The starting design is a 122-residue nanobody, and in its modelled complex it sits against a mostly helical face of the target, flavin mononucleotide-binding protein, with all three of its binding loops in contact. Every structure and every binding outcome described here is computed, not measured; the effects are plausible, but they remain predictions.

Target sequence: MITNLKDNECIHLLANNYVGQLSYIYIERPFIVPMTYFFDKKNSIVGYSEEGHKTKAMRNYRKVSLQVSEKADSNTCNSVLVHGIYEELAGSVAKKYLHDFTEGIKAIILKKEHRDLHCISDFSNKRTQKKIPIVFRITVDEMTGKKITNESL

Starting nanobody sequence: QVQLQESGGGLVQAGDSLRLSCTTSGSTDGVSLTGWFRQAPGEEREFGASINRSGTTYYADSVKGRFTISRDNAKNTVYLQMNSLKAEDTAVYYCAALVDLPGGPLSVKIYWGQGTQVTVSS

Co-folded model of the target and the binder:
């Protein structure tokens, strides 16, 4: 059975996760990649990235989507879809947002992953920190959610 | 390396209060987040509360309003004040520290204490 999530359930799901599927458009083709993110519980989704294909694509066409799902229990899956606008940040704003990103995600990691962290899902880090990354924000335009309950078995 | 020592566990009656302490030693400069978990017999380990370097606190819904996490930086100690204890709070309580590593903003490692038993009798 599929039902809609309430707005506060969407906010809760987005705020308690840190990995989603980012969709962006490049020359009329959709791309979908995993993304490590932090949601501020209002309207901003923060990420960071090295310069590359997706940042160039999103700089040129700023309408993006983020999908996040989770298993609520053995019979229930929840999913949120965000439509939003990509914006690169600079200067002191970028530093503040990156700080909030790292502190917020660390708290979620401790809460959810309470085991050895050899395999943390940091899809933003490419193994080196020799360059200052691009810090960006996705401003939420629309947020919708679905609940899927499996009542067989 | 980081070592964690819990203390303050014991046997108490329902309705009582208890304060747990977690003292961190070793290379403590990299500790960015310290928290408390608990594990009842036959259950998975459950997040309780955490506090970051700037003093921001995070709580699980099951303990919000009854438990308070705090820190004394001079003593490298994080406290969990547990009020209005119930039988279902009976568990081994573990301290955990999240330590920053080189290699990126989310490059971290978690260190665990040995645990301290809290038993709440009816």
């Amino acid at each position: 059975m599929i039902t809609n999530l309430k707005d506060n359930e969407c906010i809760h799901l987005l705020a308690n996760n840190y990995v989603g599927q980012l969709s962006y458009i490049y020359i009329e083709r959709p791309f979908i990649v995993p993304m490590t993110y932090f949601f501020d519980k209002k309207n901003s989704i923060v990420g960071y990235s090295e310069e590359g294909h997706k940042t160039k694509a999103m700089r040129n066409y700023r309408k993006v989507s983020l999908q996040v799902s989770e298993k609520a229990d053995s019979n229930t899956c929840n999913s949120v879809l965000v439509h939003g606008i990509y914006e690169e940040l600079a200067g002191s704003v970028a530093k503040k947002y990156l700080h909030d990103f790292t502190e917020g995600i660390k708290a979620i990691i401790l809460k959810k992953e309470h085991r050895d962290l050899h395999c943390i899902s940091d899809f933003s880090n490419k193994r080196t920190q020799k360059k200052i990354p691009i810090v960006f924000r996705i401003t939420v335009d629309e947020m919708t959610g679905k609940k899927i309950t499996n009542e067989s078995l | 390396q980081v070592q964690l020592q819990e203390s303050g566990g014991g046997l108490v009656q329902a309705g009582d209060s208890l304060r747990l302490s977690c003292t961190t030693s070793g290379s403590t400069d990299g500790v960015s987040l310290t928290g408390w978990f608990r594990q009842a017999p036959g259950e998975e380990r459950e997040f309780g509360a955490s506090i970051n370097r700037s003093g921001t606190t995070y709580y699980a819904d099951s303990v919000k309003g009854r438990f308070t996490i705090s820190r004394d930086n001079a003593k490298n100690t994080v406290y969990l004040q547990m009020n209005s204890l119930k039988a279902e709070d009976t568990a081994v309580y573990y301290c955990a520290a999240l330590v920053d590593l080189p290699g990126g903003p989310l490059s971290v490692k978690i260190y665990w204490g040995q645990g301290t038993q809290v038993t709440v009798s009816s």

Residues are numbered sequentially along each chain, so nanobody positions do not follow an antibody numbering scheme. The centre of the target site is the helical stretch from Leu98 to Lys111, which offers oily residues (Ile105, Ala107, Ile109, Leu110) alongside charged ones (Glu103, Lys106, Lys111). From the nanobody's first loop, Leu33 packs against target Ala107 and Leu110. In the second loop, Asn52 hydrogen-bonds to target Glu103, and Tyr58 lies on Ala107. The third loop supplies the most contacts: Asp100 forms a salt bridge with target Lys106, Leu98 packs on the same lysine, Pro105 rests on Tyr48, Leu106 meets Thr102, Ile105 and Asp122, Val108 touches Ile120, and Ile110 packs on Leu110. Framework residues Phe37, Phe47 and Trp112 add contacts with Leu110, Lys111 and His114. Each round below compares a substitution with the incumbent, the best design up to that point.

The first round tests S32M. Ser32 is in the nanobody's first loop, beside Leu33, and has only a slight contact with target Lys106. Mutant: S32M; predicted classification: strongly affinity-reducing. The model gives no dependable placement for the variant, so there are no new contacts to interpret. Methionine is much larger than serine, and a likely reason is that this spot has little room for the extra bulk. The starting design remains the incumbent.

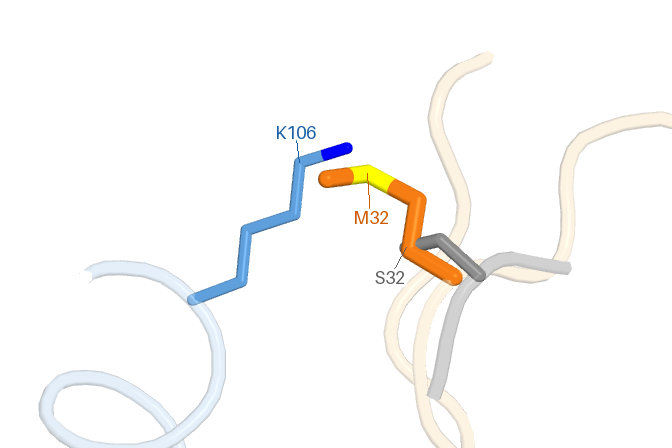
S32M beside target Lys106, with the variant laid onto the earlier design's pose; the old side chain is gray, the new one orange and the target residue blue. The close-ups each come from a single predicted structure, whose polar contacts are dashed; the text counts only contacts that most of the models share.

The second round stays at this position with S32W, which replaces the same small, polar, lightly engaged serine with a large aromatic residue. Predicted binding with S32W worsens, again by a large margin. As with methionine, the complex is not placed with confidence, and the individual contacts cannot be read. Size is again the simplest inference, since tryptophan is bulkier still. The incumbent is unchanged.

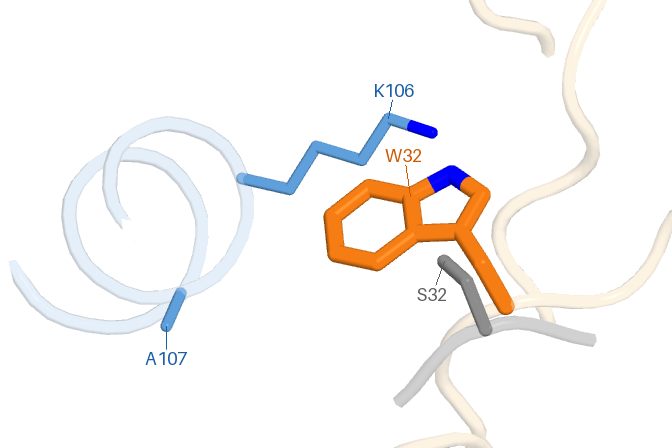
S32W, drawn with target residues Lys106 and Ala107.

The third round moves one residue along the first loop to L33Y. Leu33 packs its oily side chain on target Ala107 and Leu110. To sum up L33Y in a word, its predicted effect is neutral. Tyr33 keeps both of those contacts, adds packing on Lys106, and hydrogen-bonds to Glu103 and to that residue's backbone. Elsewhere, nanobody Leu106 no longer packs on target Thr102. Tyrosine is both aromatic and polar, which suits a surface where oily residues lie next to a glutamate; the added polar contacts may simply be offset by what is lost, though the model does not settle this. L33Y is not carried forward.

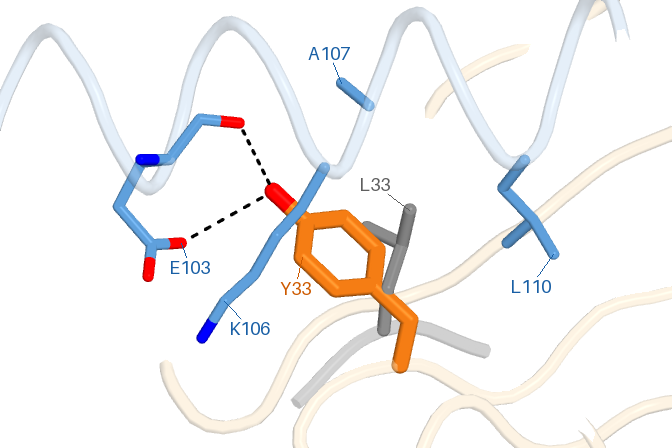
L33Y, drawn with target residues Glu103, Lys106, Ala107 and Leu110.

The fourth round tests G35Y. Gly35 is at the end of the first loop and, having no side chain, makes only a marginal contact with target Leu110. For binding to the target, G35Y is predicted to be harmful, and severely so. No reliable pose emerges, so the place of the new ring at the interface is unknown. The likely difficulty is bulk, as a large side chain appears where there was none. The incumbent stays as it is.

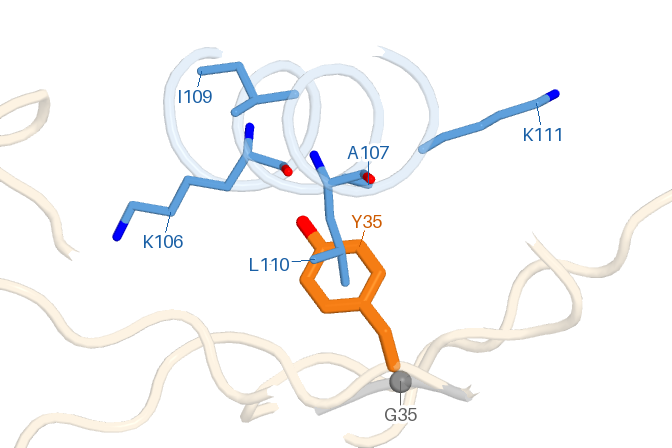
G35Y, with the variant laid onto the earlier design's pose and target residues Lys106, Ala107, Ile109, Leu110 and Lys111 drawn.

The fifth round returns to position 32 with S32A. The serine being replaced still has no more than a slight contact with target Lys106. If S32A goes ahead, the incumbent is expected to be outperformed as a binder of the target. Ala32 touches Lys106 as lightly as serine does, so the position itself gains little. Nearby, Leu33 now also packs on Lys106, while Arg53 comes close to that lysine with a like charge, which is unfavourable. The hydrogen bond from the backbone of Gly103 to target Asn125 is lost, as is the packing of Trp112 on His114. This mixed exchange does not clearly explain the gain; one modest inference is that a small side chain without a polar group suits the spot. S32A is adopted, and the design carrying it becomes the incumbent.

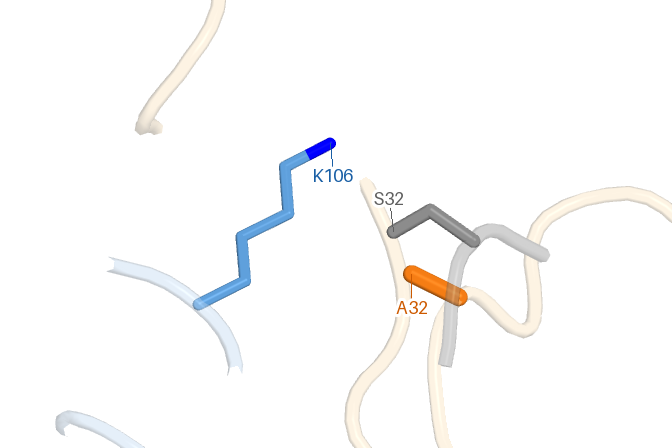
S32A, drawn with target residue Lys106.

The sixth round turns to the third loop with L106P. In the new incumbent, Leu106 packs on target Ile105, one oily side chain against another. The binder bearing L106P is predicted to engage the target far less tightly than the incumbent does. The variant has no trustworthy pose. Proline has a smaller side chain and also restricts the backbone, so either the lost packing or a disturbed loop could be responsible. The incumbent keeps its leucine.

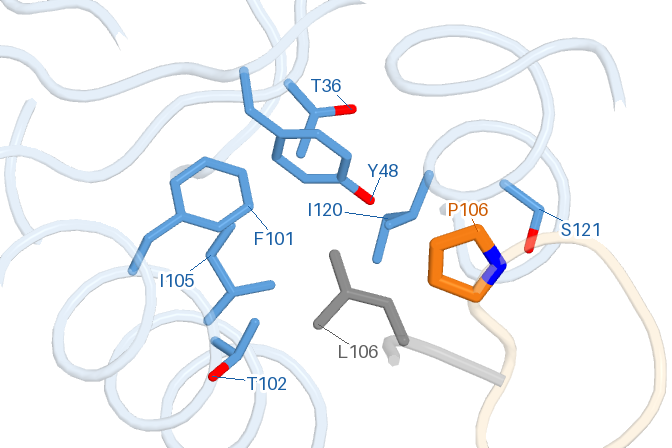
L106P, with the variant laid onto the earlier design's pose and target residues Thr36, Tyr48, Phe101, Thr102, Ile105, Ile120 and Ser121 drawn.

The seventh round is D100G, also in the third loop. Asp100 forms a salt bridge with target Lys106, its negative charge meeting the lysine's positive one. Mutant: D100G; predicted classification: affinity-reducing, to a large degree. The model does not settle on a placement for the variant. Glycine has no side chain and no charge to offer the lysine, so the loss of the salt bridge is the likely reason. Asp100 stays.

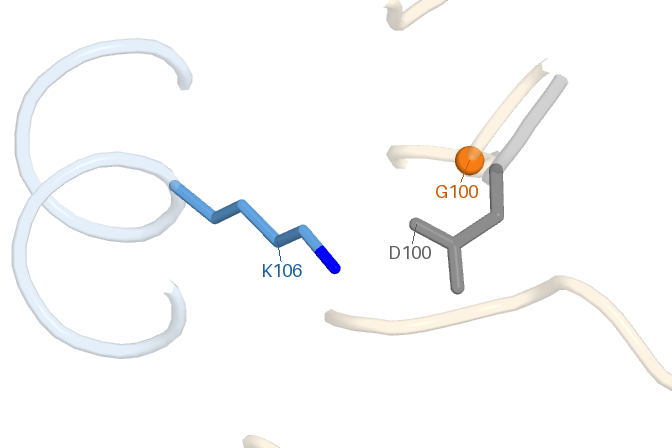
D100G, drawn with target residue Lys106.

The eighth round revisits position 35 with G35L, exchanging the same nearly contact-free glycine near target Leu110 for an oily residue of moderate size. Predicted binding with G35L worsens greatly. Once more, no pose is clear enough to interpret. Leucine should be chemically at ease near another leucine, so the result again points to space, not polarity, as the likely problem. The glycine is retained.

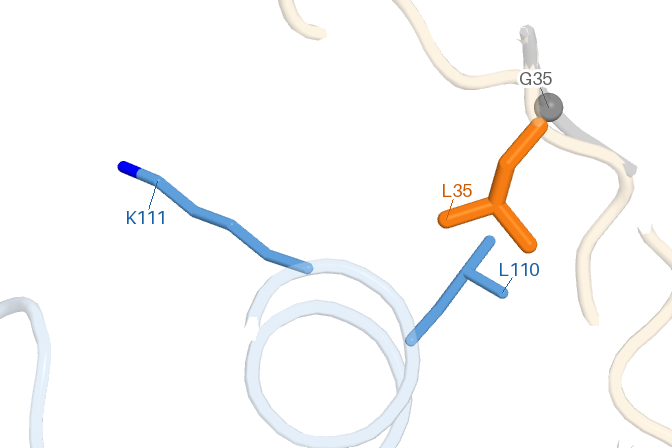
G35L, with the variant laid onto the earlier design's pose and target residues Leu110 and Lys111 drawn.

The ninth round goes back to the third loop for L106Q. The leucine to be replaced packs on target Ile105. In a word, L106Q is predicted to be worse, and by a wide margin. The variant's placement is too uncertain to show what Gln106 touches. Glutamine is close to leucine in size but polar, and it is probably a poor partner for the oily isoleucine. The incumbent does not change.

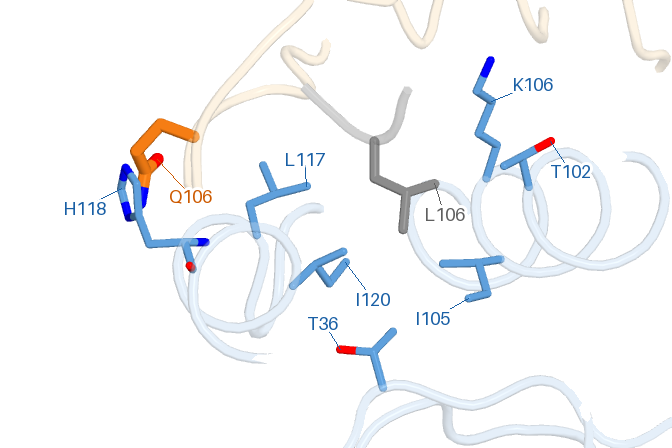
L106Q, with the variant laid onto the earlier design's pose and target residues Thr36, Thr102, Ile105, Lys106, Leu117, His118 and Ile120 drawn.

The tenth round moves to the second loop with S50Y. Ser50 is only marginally in contact with target Leu110. For binding to the target, S50Y is predicted to be inconsequential. That is notable, because Tyr50 packs on Ala107, Leu110 and Lys111, and Val108 gains packing on Lys106. Tyr58, however, shifts its packing from Ala107 to Lys111. The new aromatic ring may partly take over a surface that Tyr58 already covers, which would leave little net benefit. S50Y is not adopted.

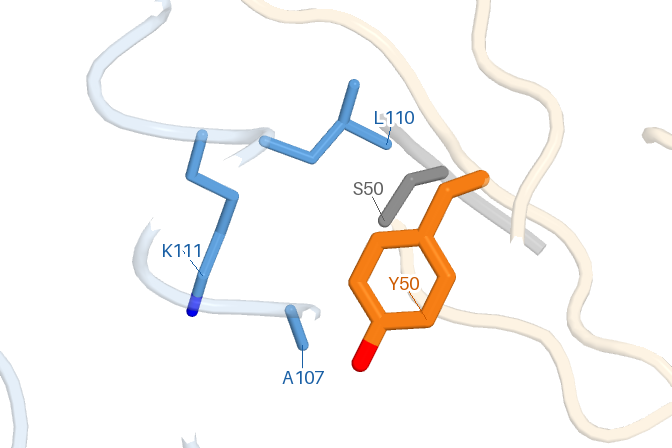
S50Y, drawn with target residues Ala107, Leu110 and Lys111.

The eleventh round is V108N, in the third loop. Val108 packs on target Ile109, an oily contact. If V108N goes ahead, the incumbent is expected to be the better binder of the target, by a plain margin. Asn108 has only slight contacts with Lys106, Ile109, Leu117 and Ile120, and Ile110 loses its packing on Glu113. A polar side chain is a weak match for a patch containing two isoleucines and a leucine, which probably accounts for the decline. The valine stays.

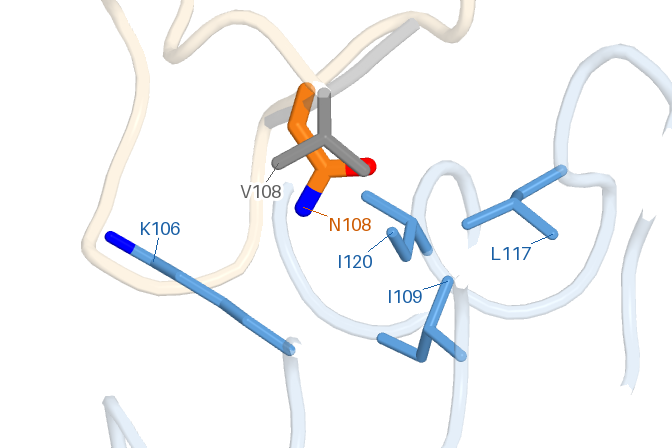
V108N, drawn with target residues Lys106, Ile109, Leu117 and Ile120.

The twelfth round is P105L, next to Leu106 in the third loop. Pro105 packs on target Tyr48. The binder bearing P105L is predicted to engage the target more tightly than the incumbent does. Leu105 keeps the contact with Tyr48 and adds packing on the target's own Leu98. Leucine's longer oily side chain can cover more of this largely nonpolar surface, a reasonable explanation for the gain. P105L joins S32A in the incumbent.

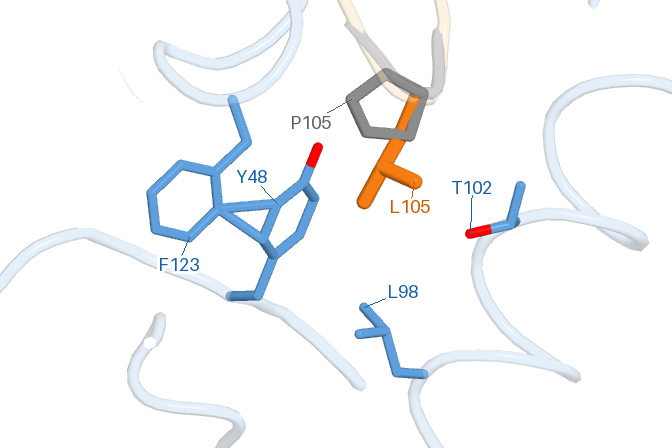
P105L, drawn with target residues Tyr48, Leu98, Thr102 and Phe123.

The thirteenth round is T34N, in the first loop. Thr34 has only a slight contact with target Leu110. Mutant: T34N; predicted classification: affinity-neutral. Asn34 has the same slight contact, and no other change is seen. One polar residue replaces another at a position that hardly meets the target, so a flat result is unsurprising. The incumbent keeps its threonine.

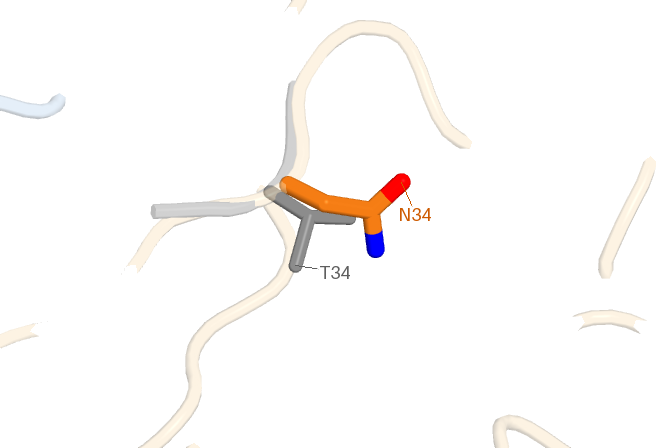
T34N in the first loop, where no target residue is close enough to be drawn.

The fourteenth round is N52T, in the second loop. Asn52 hydrogen-bonds to target Glu103 in the starting design, but in the present incumbent it only lightly touches that residue. Predicted binding with N52T improves. Thr52 both hydrogen-bonds to Glu103 and packs on it, and Ser54 adds a hydrogen bond to the same glutamate. Farther away, Glu44 forms a salt bridge with target Arg115, and the backbone of Arg45 hydrogen-bonds to that arginine. In exchange, nanobody Leu98 gives up its packing on Ile109 and Leu110, and Leu106 gives up Thr102. The firmer polar contact with Glu103 is a likely contributor, though the changes elsewhere may matter as much. N52T is carried forward with S32A and P105L.

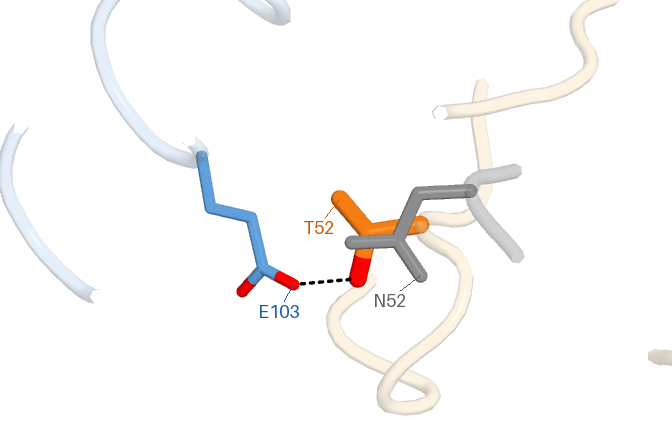
N52T, drawn with target residue Glu103.

The fifteenth round returns to the third loop's acidic residue with D100E. Asp100 holds its salt bridge with target Lys106. If one word has to describe the predicted effect of D100E, it is worse, and the drop is large. Yet Glu100 retains the salt bridge and also packs on Lys106, while Leu98 regains Ile109 and Leu110. The losses are the two contacts with Arg115, from Glu44 and Arg45, and the packing of Leu106 on Ile109. Glutamate carries the same charge on a longer side chain, so the added length may disturb the surroundings, but the contacts do not fully explain so large a fall. Asp100 is kept.

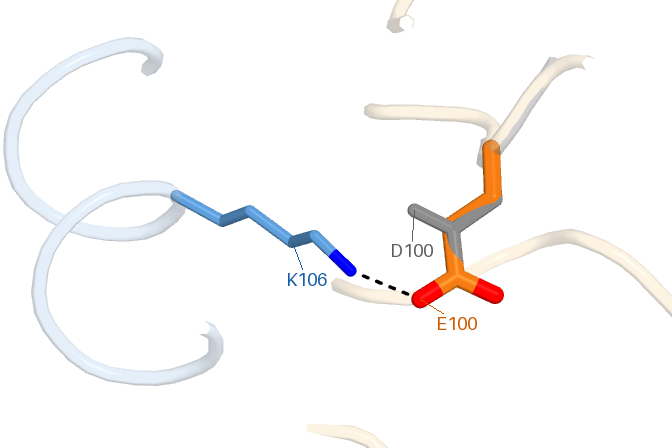
D100E, drawn with target residue Lys106.

The sixteenth round is L106R. In the incumbent, Leu106 packs on target Ile105, Ile109 and Asp122. For binding to the target, L106R is predicted to be harmful, and heavily so. The whole pose shifts. Arg106 keeps only a backbone-to-backbone hydrogen bond with Ile120, and both contacts with Arg115 disappear, as does the packing of Ile110 on Leu117. New packing by Leu98 on Leu110, Leu105 on Lys106 and Ser107 on His118 does not make up for this. A charged side chain is a poor replacement for leucine against two isoleucines, which is the likely root of the trouble. The incumbent stands.

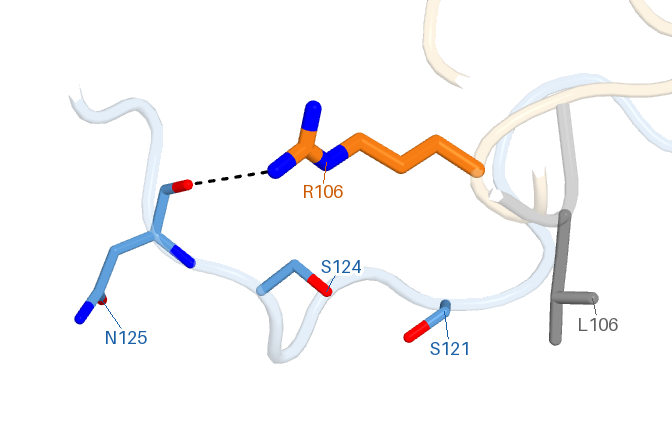
L106R, with the old binder laid onto the new pose and target residues Ser121, Ser124 and Asn125 drawn.

The best design overall is therefore the one carrying S32A + P105L + N52T. It is predicted to bind far better than the starting design, although confidence in its modelled interface is only moderate.

Final nanobody sequence: QVQLQESGGGLVQAGDSLRLSCTTSGSTDGVALTGWFRQAPGEEREFGASITRSGTTYYADSVKGRFTISRDNAKNTVYLQMNSLKAEDTAVYYCAALVDLPGGLLSVKIYWGQGTQVTVSS

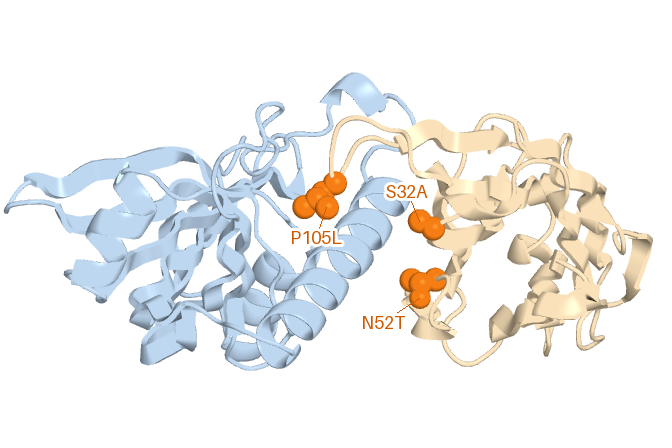
The whole final complex, with the target in pale blue, the nanobody in pale orange, and the side chains that differ from the start shown as orange spheres.

Taken together, the predictions favor a binder that meets this target's helix with an oily core and a few well-placed polar or charged contacts. Position 106 carries much of the interface and appears to need leucine against Ile105 and Ile109, since proline, glutamine and arginine all fare far worse. An oily residue is also favored at 108, and leucine is preferred to proline at 105, where it reaches Tyr48. At position 100 the predictions favor aspartate facing Lys106: removing the charge is costly, and so is lengthening the side chain, even with the salt bridge intact. At position 52, threonine is preferred to asparagine for its contact with Glu103, although part of that gain may come from the new contacts with Arg115. Position 33 accepts leucine or tyrosine about equally.

Bulk is the main thing to avoid where the first loop runs close to the helix. Position 35 seems to need glycine, given the failures of tyrosine and leucine, and position 32 favors alanine over serine, with methionine and tryptophan far worse. Positions 34 and 50 offer little leverage in the substitutions tried, and the tyrosine at 50 shows that extra contacts alone need not improve predicted binding.